User: The target is a eukaryotic HMA domain-containing protein: MGHAAPTERATIVLKVRNLTESDRESLPRALMNLEGVCNAAVDVLSGVVRVDGAASDSELLRALSALGKQAVVVTHTRGAGGAAARPPSSSAAMRAKLFLRLLKRNANCCS
The starting design is an 84-residue minibinder: NPPPNGFPLTERQEKLIRLMAILFGLDEDTVRRQVRRYGMTATQLLRVLKEAITSPEIDADNIEAVKRRLIEEGDDDIYYYLFN

Co-folded model of the target and the binder:
Amino acid sequence: MGHAAPTERATIVLKVRNLTESDRESLPRALMNLEGVCNAAVDVLSGVVRVDGAASDSELLRALSALGKQAVVVTHTRGAGGAAARPPSSSAAMRAKLFLRLLKRNANCCS
Amino acid sequence: NPPPNGFPLTERQEKLIRLMAILFGLDEDTVRRQVRRYGMTATQLLRVLKEAITSPEIDADNIEAVKRRLIEEGDDDIYYYLFN
């Protein structure tokens, strides 16, 4: 079998409501202190935070809340993310659940 | 014996898997594994795509990306089925 892929690394995009210009540098540093975070980027204009690493959605949300930020997960992408793209309006977990539901529905319909 | 989810996929199935990954905003290998797991035919994959396009969870930007990809590749039969 061997090592087919990097373990559990993901790119997580969050929408954060109260980003300020001071967060441009301070927030990535704070996020980089979390266990498992390999990279963090903040776009203050769009209110988007991108985190690459092994941290879970809930860990990131707790850390942002502890810093006084209201955040929601927009995207959760396994592995190294693709080119910079506009965050989707729904979460990756929600879309994955839809994908599996539709896949199973249509597999069972045998036509 | 081939592995349970290891049968070769057709060129059309691979194309539909790529479109599905774009539409749902999911990793292509993740989509491929599930298609193999359930033995989905190209017809079944088309139905999934058609249902997904009307679902509120699907981002309009992803729908437009699928349209662009179909136009770029000249896949008129798939475009017509999904969007007409």
Where do they meet?

Model: Mainly along a helix near the target's C-terminus. Binder M20, F24, L26, V31 and Q34 surround target F99, while binder Y38, M40 and V48 meet target L103. Every structure and binding outcome here is computed, and nothing is measured. Each step tests swaps in the binder against the baseline, the best design so far.

User: Binder M20 rests against target F99. Say whether M to F at position 20 hurts or helps binding.

Model: It hurts, by the prediction, and no reliable bound structure emerges. A rigid ring may not fit beside target F99 where flexible methionine does.

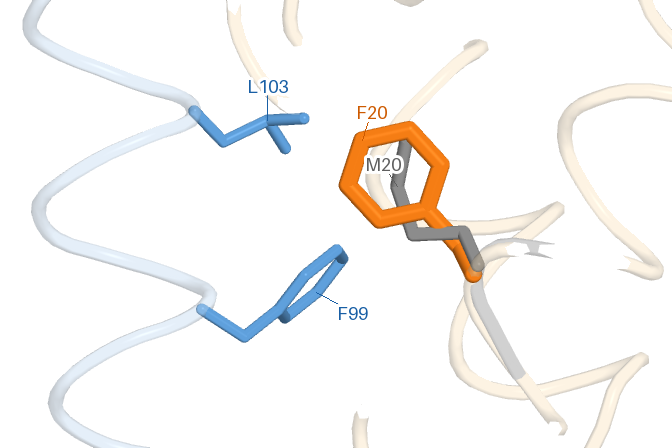
M to F at position 20, overlaid on the baseline pose near target F99 and L103, with the old side chain gray, the new one orange and target residues blue. Only one of the repeated predictions is pictured each time, with dashes for its possible hydrogen bonds; a bond that most other predictions lack is treated as absent in the text.

User: Binder L26, in a loop, touches target A96 and F99. Is L to F at position 26 worth it?

Model: Not for binding; no change is expected. The ring keeps both contacts and reaches target R95, but binder G25 loses its backbone hydrogen bond to R95. The gain and loss may cancel.

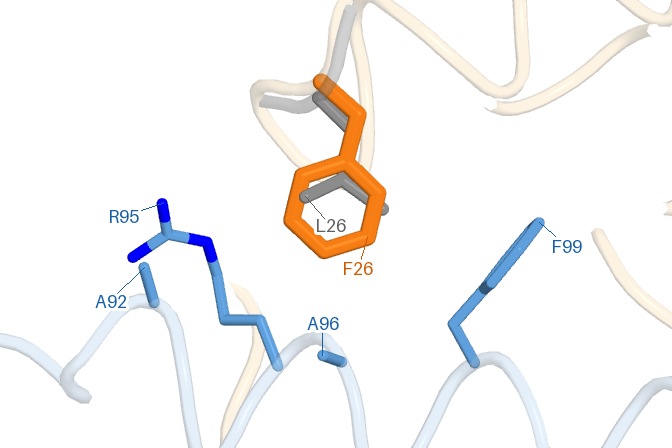
L to F at position 26, with target A92, R95, A96 and F99.

User: Binder E57 touches target M94 and hydrogen-bonds through its backbone to target S90. Is E to M at position 57 expected to increase affinity?

Model: No; it should stay about the same. The pose shifts, and methionine keeps both contacts while adding target L98. A backbone bond needs no particular side chain, which may explain the tolerance.

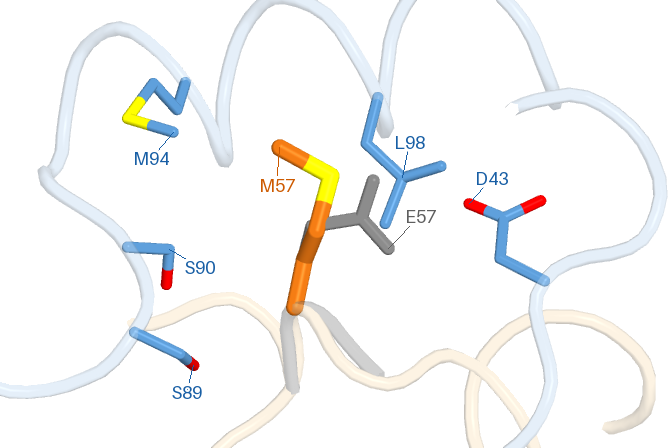
E to M at position 57, with target S90, M94 and L98.

User: Back to binder L26, against target A96 and F99. How should L to K at position 26 rank?

Model: Below the baseline in predicted binding, with no dependable pose. Since phenylalanine is tolerated, the likely trouble is placing a charge against a nonpolar patch, with positive target R95 nearby.

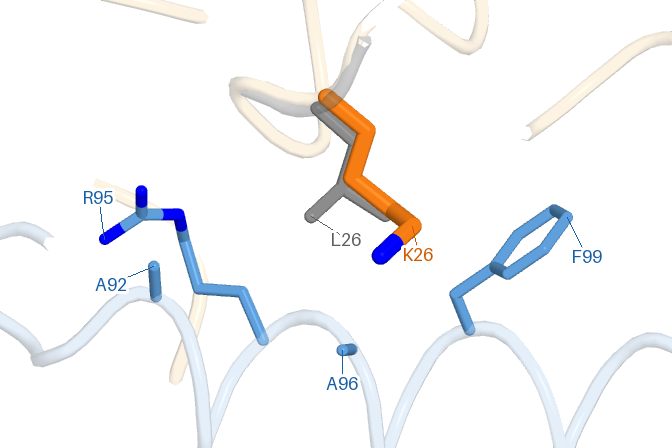
L to K at position 26, overlaid on the baseline pose near target R95, A96 and F99.

User: Binder E51 touches target L102, forms a salt bridge with R105 and hydrogen-bonds to N106. Binder Y79 has no stable contact. Imagine E to Q at position 51 with Y to F at position 79. How would affinity compare?

Model: It is predicted to be higher, and both swaps enter the baseline. Q51 gives up the salt bridge but keeps its other contacts. F79 settles against K15 and V72 on the target's strands. Binder D59 gains bonds to target S90 and R95, and binder E64 reaches target T75. Engaging the strands may help, but neither swap can take sole credit.

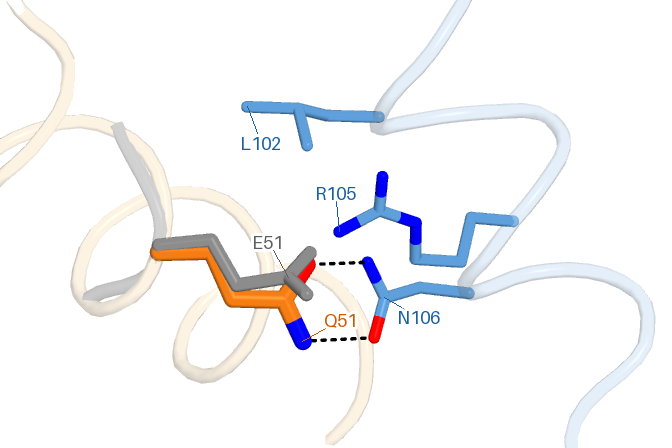
E to Q at position 51, with target L102, R105 and N106.

User: Binder D61 forms a salt bridge with target R86. Does D to E at position 61 improve binding?

Model: No, it is predicted to be roughly neutral. E61 finds no lasting partner, and the bridge from binder D59 to target R95 also goes. These charge pairs apparently contribute little.

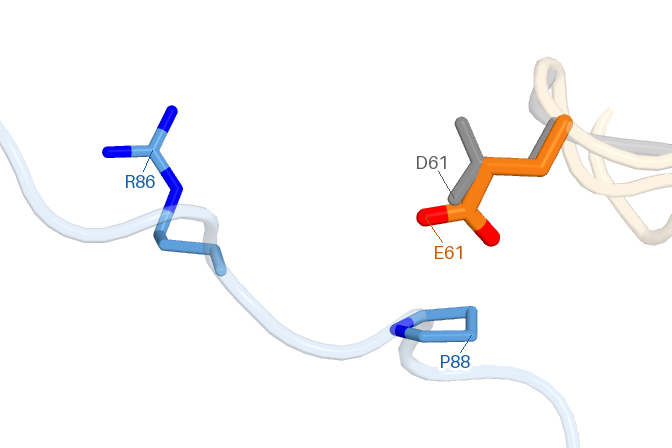
D to E at position 61, with target R86 and P88.

User: Binder F24 lies against target L98 and F99, with a backbone hydrogen bond to R95, and binder D61 pairs with target R86. Do F to W at position 24 and D to V at position 61 together hurt or help?

Model: They are predicted to hurt. W24 hydrogen-bonds to the backbone of target R95 and extends to L102, while V61 makes no stable contact. Binder Q34 and Y38 gain target L103, but binder L26 loses target A96, and binder D59 and K67 lose hydrogen bonds. The larger ring may displace its neighbours, though valine could also be responsible.

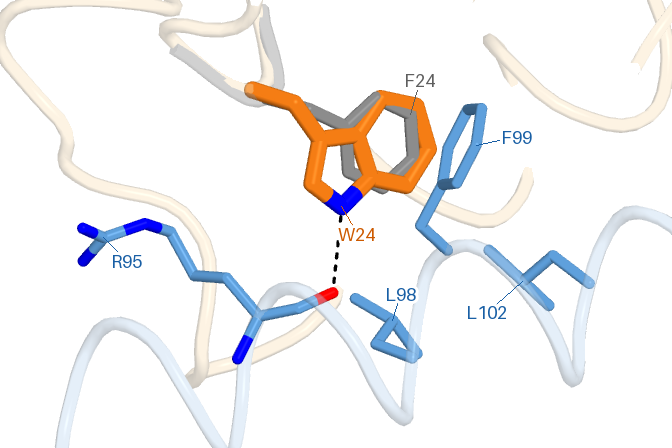
F to W at position 24, with target R95, L98, F99 and L102.

User: Binder Q51 touches target L102 and hydrogen-bonds to N106. Is Q to L at position 51 worth a try?

Model: Not for binding, which is expected to hold level. Leucine only grazes those residues, while binder R47 picks up target N106. The hydrogen bond from position 51 seems dispensable.

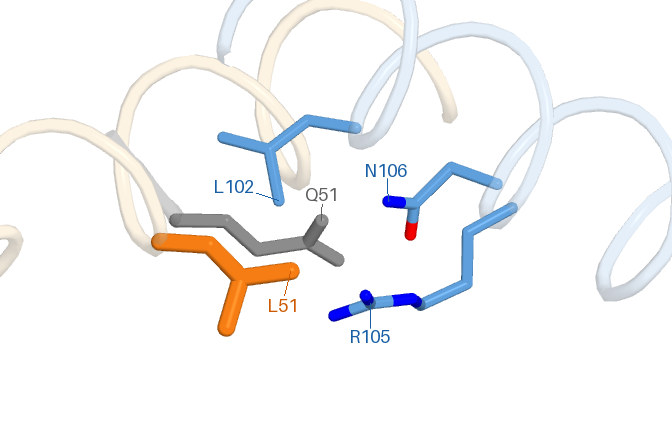
Q to L at position 51, with target L102, R105 and N106.

User: Binder E57 now touches target M94 and L98, and keeps its backbone bond to S90. Should E to L at position 57 raise affinity?

Model: No change is expected. Leucine retains target S90 and L98 but loses M94. Binder D59 also loses its bridge to target R95, and binder E64 leaves target T75. As with methionine, a nonpolar side chain offers no evident advantage.

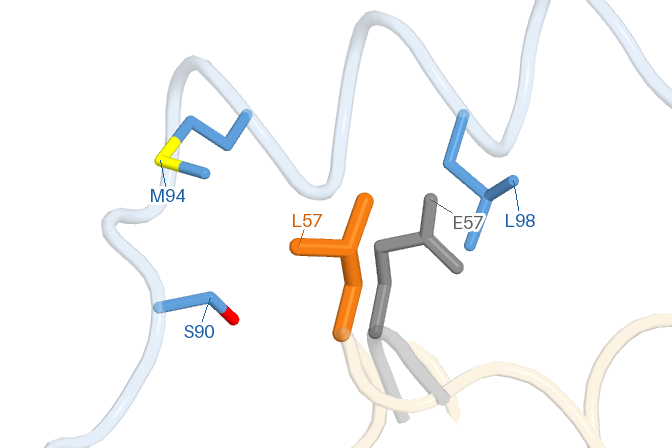
E to L at position 57, with target S90, M94 and L98.

User: Binder Q44 hydrogen-bonds to the backbone of target N106. Where would Q to D at position 44 rank?

Model: Level with the baseline, as modelled. The shorter aspartate just brushes target N106 and N108, and binder D59 loses its bond to target S90. Water may readily replace such bonds at the interface's edge.

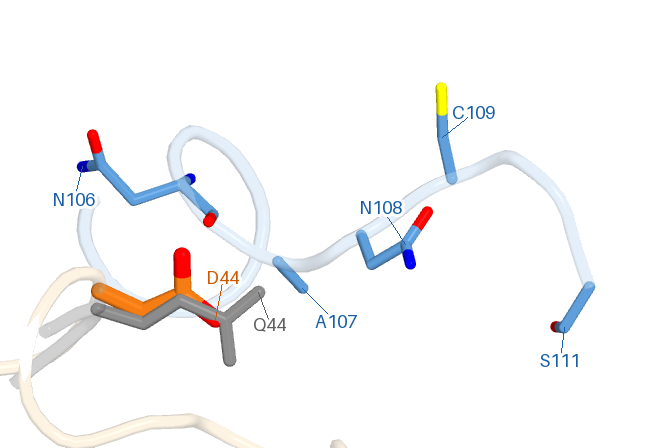
Q to D at position 44, with target N106, A107 and N108.

User: Binder F83 only skims target V72. If a variant differs just by F to A at position 83, how does its affinity compare?

Model: It is predicted to be lower. Alanine has no stable contact, binder D59 loses its bonds to target S90 and R95, and binder K67 loses its bond to the backbone of target V73. The ring may support the binder's shape more than its light contact suggests.

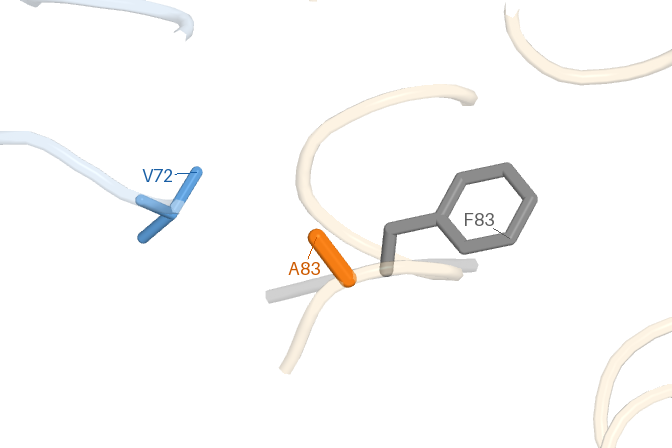
F to A at position 83, with target V72.

User: Binder V48 nestles among target L102, L103 and N106, and binder D61 bridges to target R86. Does V to I at position 48 with D to I at position 61 improve binding?

Model: No, the pair is predicted to weaken it. I48 keeps the same partners and I61 has none that last. Binder Y38 gains target L103, while binder Q51 loses target L102. Crowding at 48 is plausible, but both weakened pairs put a branched nonpolar residue at 61, so the cause is unresolved.

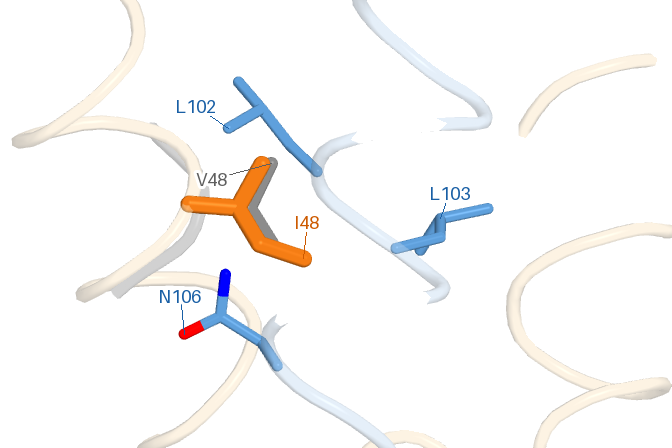
V to I at position 48, with target L102, L103 and N106.

User: Take binder V48 alone, against the same target L102, L103 and N106. Does V to E at position 48 help or hurt?

Model: It hurts badly in the prediction, leaving no trustworthy pose. Burying a carboxylate against the target's leucines probably strips away its water without adequate compensation.

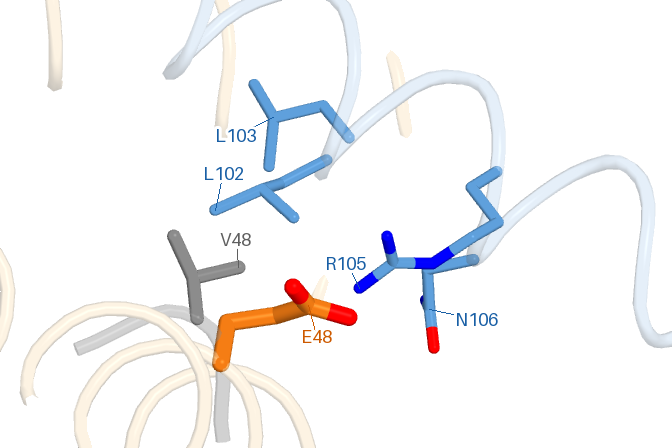
V to E at position 48, with target L102, L103, R105 and N106.

User: Binder Y38 touches target K104 and A107, and binder E57 meets target S90, M94 and L98. Are Y to F at position 38 and E to N at position 57 worthwhile together?

Model: Not for binding; little change is predicted. F38 keeps its partners and adds target L103, while N57 retains only the backbone bond to target S90. Neither the hydroxyl nor the glutamate looks essential, though the effects could offset each other.

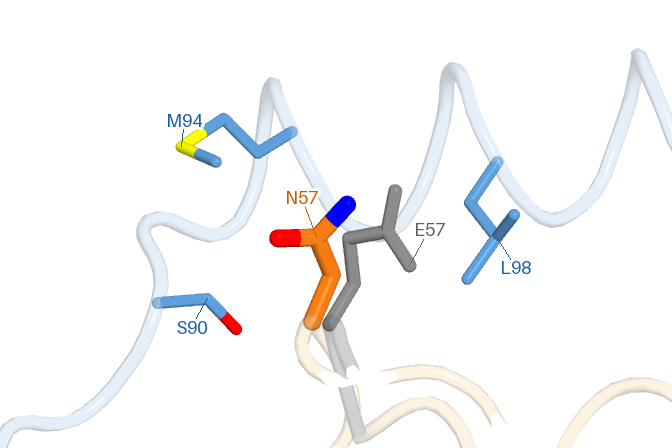
E to N at position 57, with target S90, M94 and L98.

User: Binder E64 leans on target T75. Is E to T at position 64 expected to increase affinity?

Model: Yes, an increase is expected, and T64 joins the baseline. Threonine makes only faint contact with target V74 and T75, so the contacts don't explain the gain.

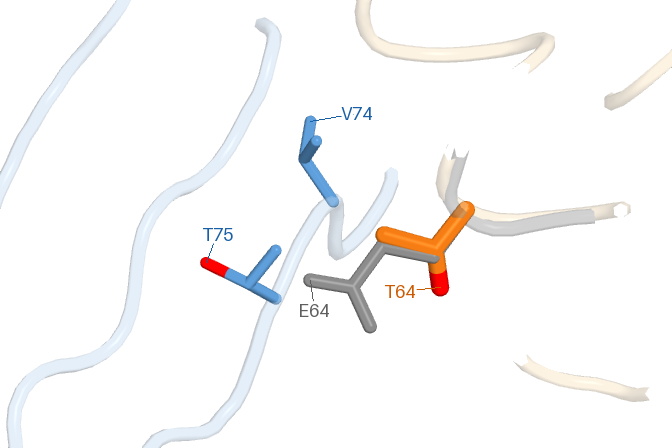
E to T at position 64, with target V74 and T75.

User: Binder D76 forms a salt bridge with target K15. How should D to T at position 76 rank?

Model: Far below the baseline in predicted binding. Threonine has no stable contact and the pose shifts. Binder G25 regains its bond to target R95, but binder K67 loses target V73, and binder I71 loses target K15 and V48. The charge pair probably holds this part of the binder against the strands.

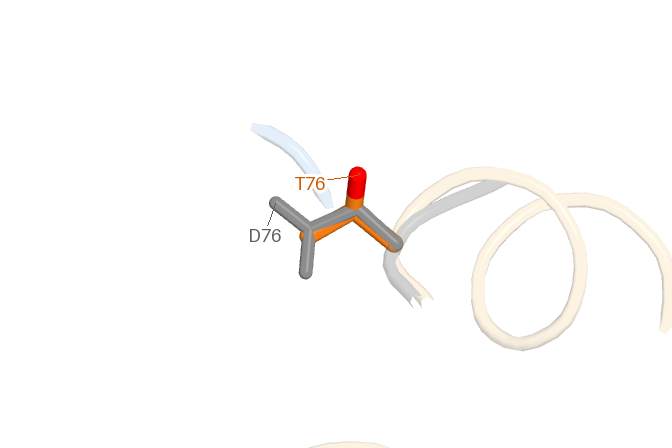
D to T at position 76, with no target residue close enough to be drawn.

User: Binder Y80 lies against target K15 and R17 and hydrogen-bonds to the backbone of R17. Imagine only Y to F at position 80. How would affinity compare?

Model: It is predicted to be much higher, and F80 enters the baseline. The hydrogen bond goes, but the ring now contacts target K15, V16, R17, Q70, A71 and V72. Binder D77 gains a salt bridge with target R17, binder F83 rests on target V72, and binder N84 reaches target Q70. Without its hydroxyl, the ring likely seats more closely and draws its helix in.

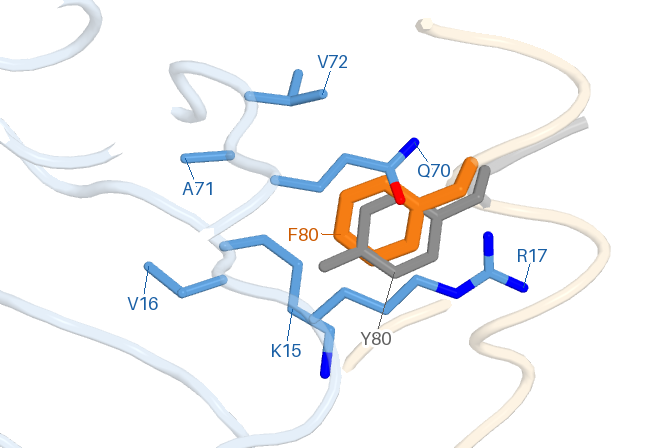
Y to F at position 80, with target K15, V16, R17, Q70, A71 and V72.

User: Binder M40 touches target L103, N106 and A107. Binder K67 touches target V74 and hydrogen-bonds to the backbone of V73. Does M to R at position 40 with K to L at position 67 improve binding?

Model: No, it is predicted to become much worse. R40 bonds to the backbone of target L103 but loses N106, and L67 keeps only target V74. Binder Y38 trades target A107 for L103, binder F79 gains target V74, and binder N84 loses target Q70. Either the charge at a largely nonpolar spot or the missing bond to V73 could be costly.

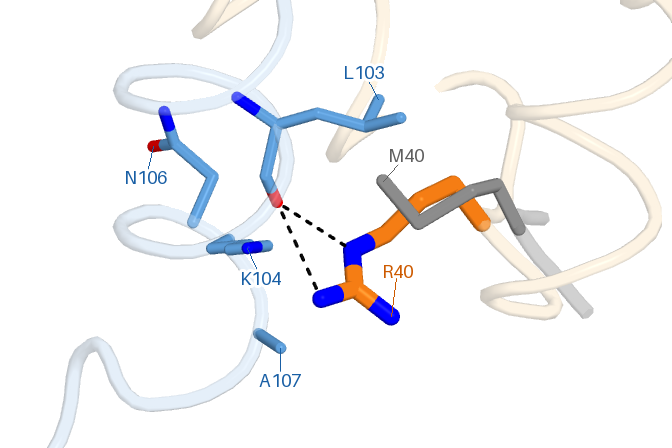
M to R at position 40, with target L103, K104, N106 and A107.

User: Binder M40 has those same partners, and binder F79 touches target K15 and V72. Say whether M to Q at position 40 with F to Y at position 79 hurts or helps.

Model: The pair is predicted to hurt greatly. Q40 bonds to the backbone of target L103 but loses N106 and A107, while Y79 keeps its partners. Binder K67 switches its bond from target V73 to V74, binder D59 gains target S89, and binder I71 and F83 lose target K15 and V72 respectively. Both polar replacements at 40 accompany large drops, suggesting that methionine's packing matters, but neither is tested alone.

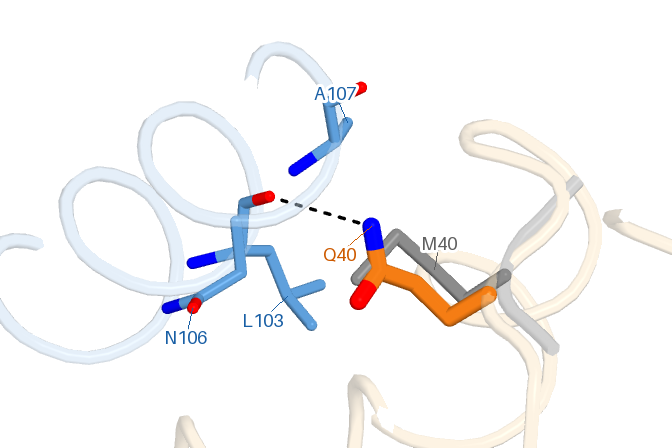
M to Q at position 40, with target L103, N106 and A107.

User: Which design comes out best?

Model: The one carrying Q51, T64, F79 and F80, which has a confidently modelled interface and far better predicted binding than the start.
Its sequence is: NPPPNGFPLTERQEKLIRLMAILFGLDEDTVRRQVRRYGMTATQLLRVLKQAITSPEIDADNITAVKRRLIEEGDDDIFFYLFN

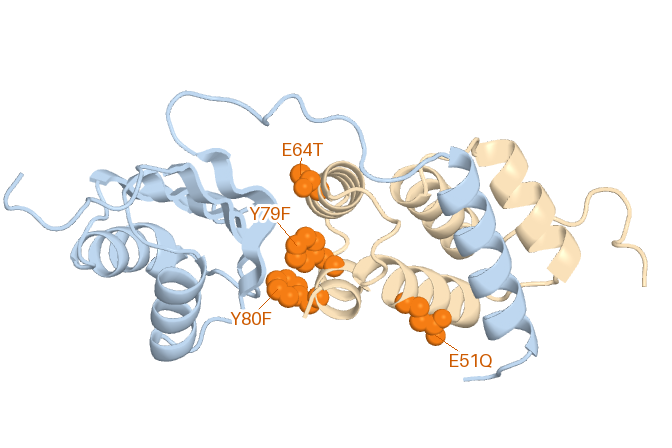
The whole final complex, with the target pale blue, the binder pale orange and the changed side chains as orange spheres.

User: What does this target want from a binder?

Model: The predictions favor covering both its helix and its strands. Around target F99, they favor binder M20, F24 and a nonpolar residue at 26. Around target L102 and L103, they favor binder V48 and probably M40. On the strands, they favor binder F80, an aspartate at 76 facing target K15, and a large side chain such as phenylalanine at 83. Binder T64 is also preferred, while the evidence for F79 and K67 comes from paired swaps. Binder positions 44, 51 and 57 tolerate the alternatives tried.

They disfavor lysine at binder position 26, glutamate at 48, a ring at 20 and the tyrosine hydroxyl at 80. Extra bulk at 24 or 48, branched nonpolar residues at 61 and polar residues at 40 are suspect, though each appears only alongside another swap.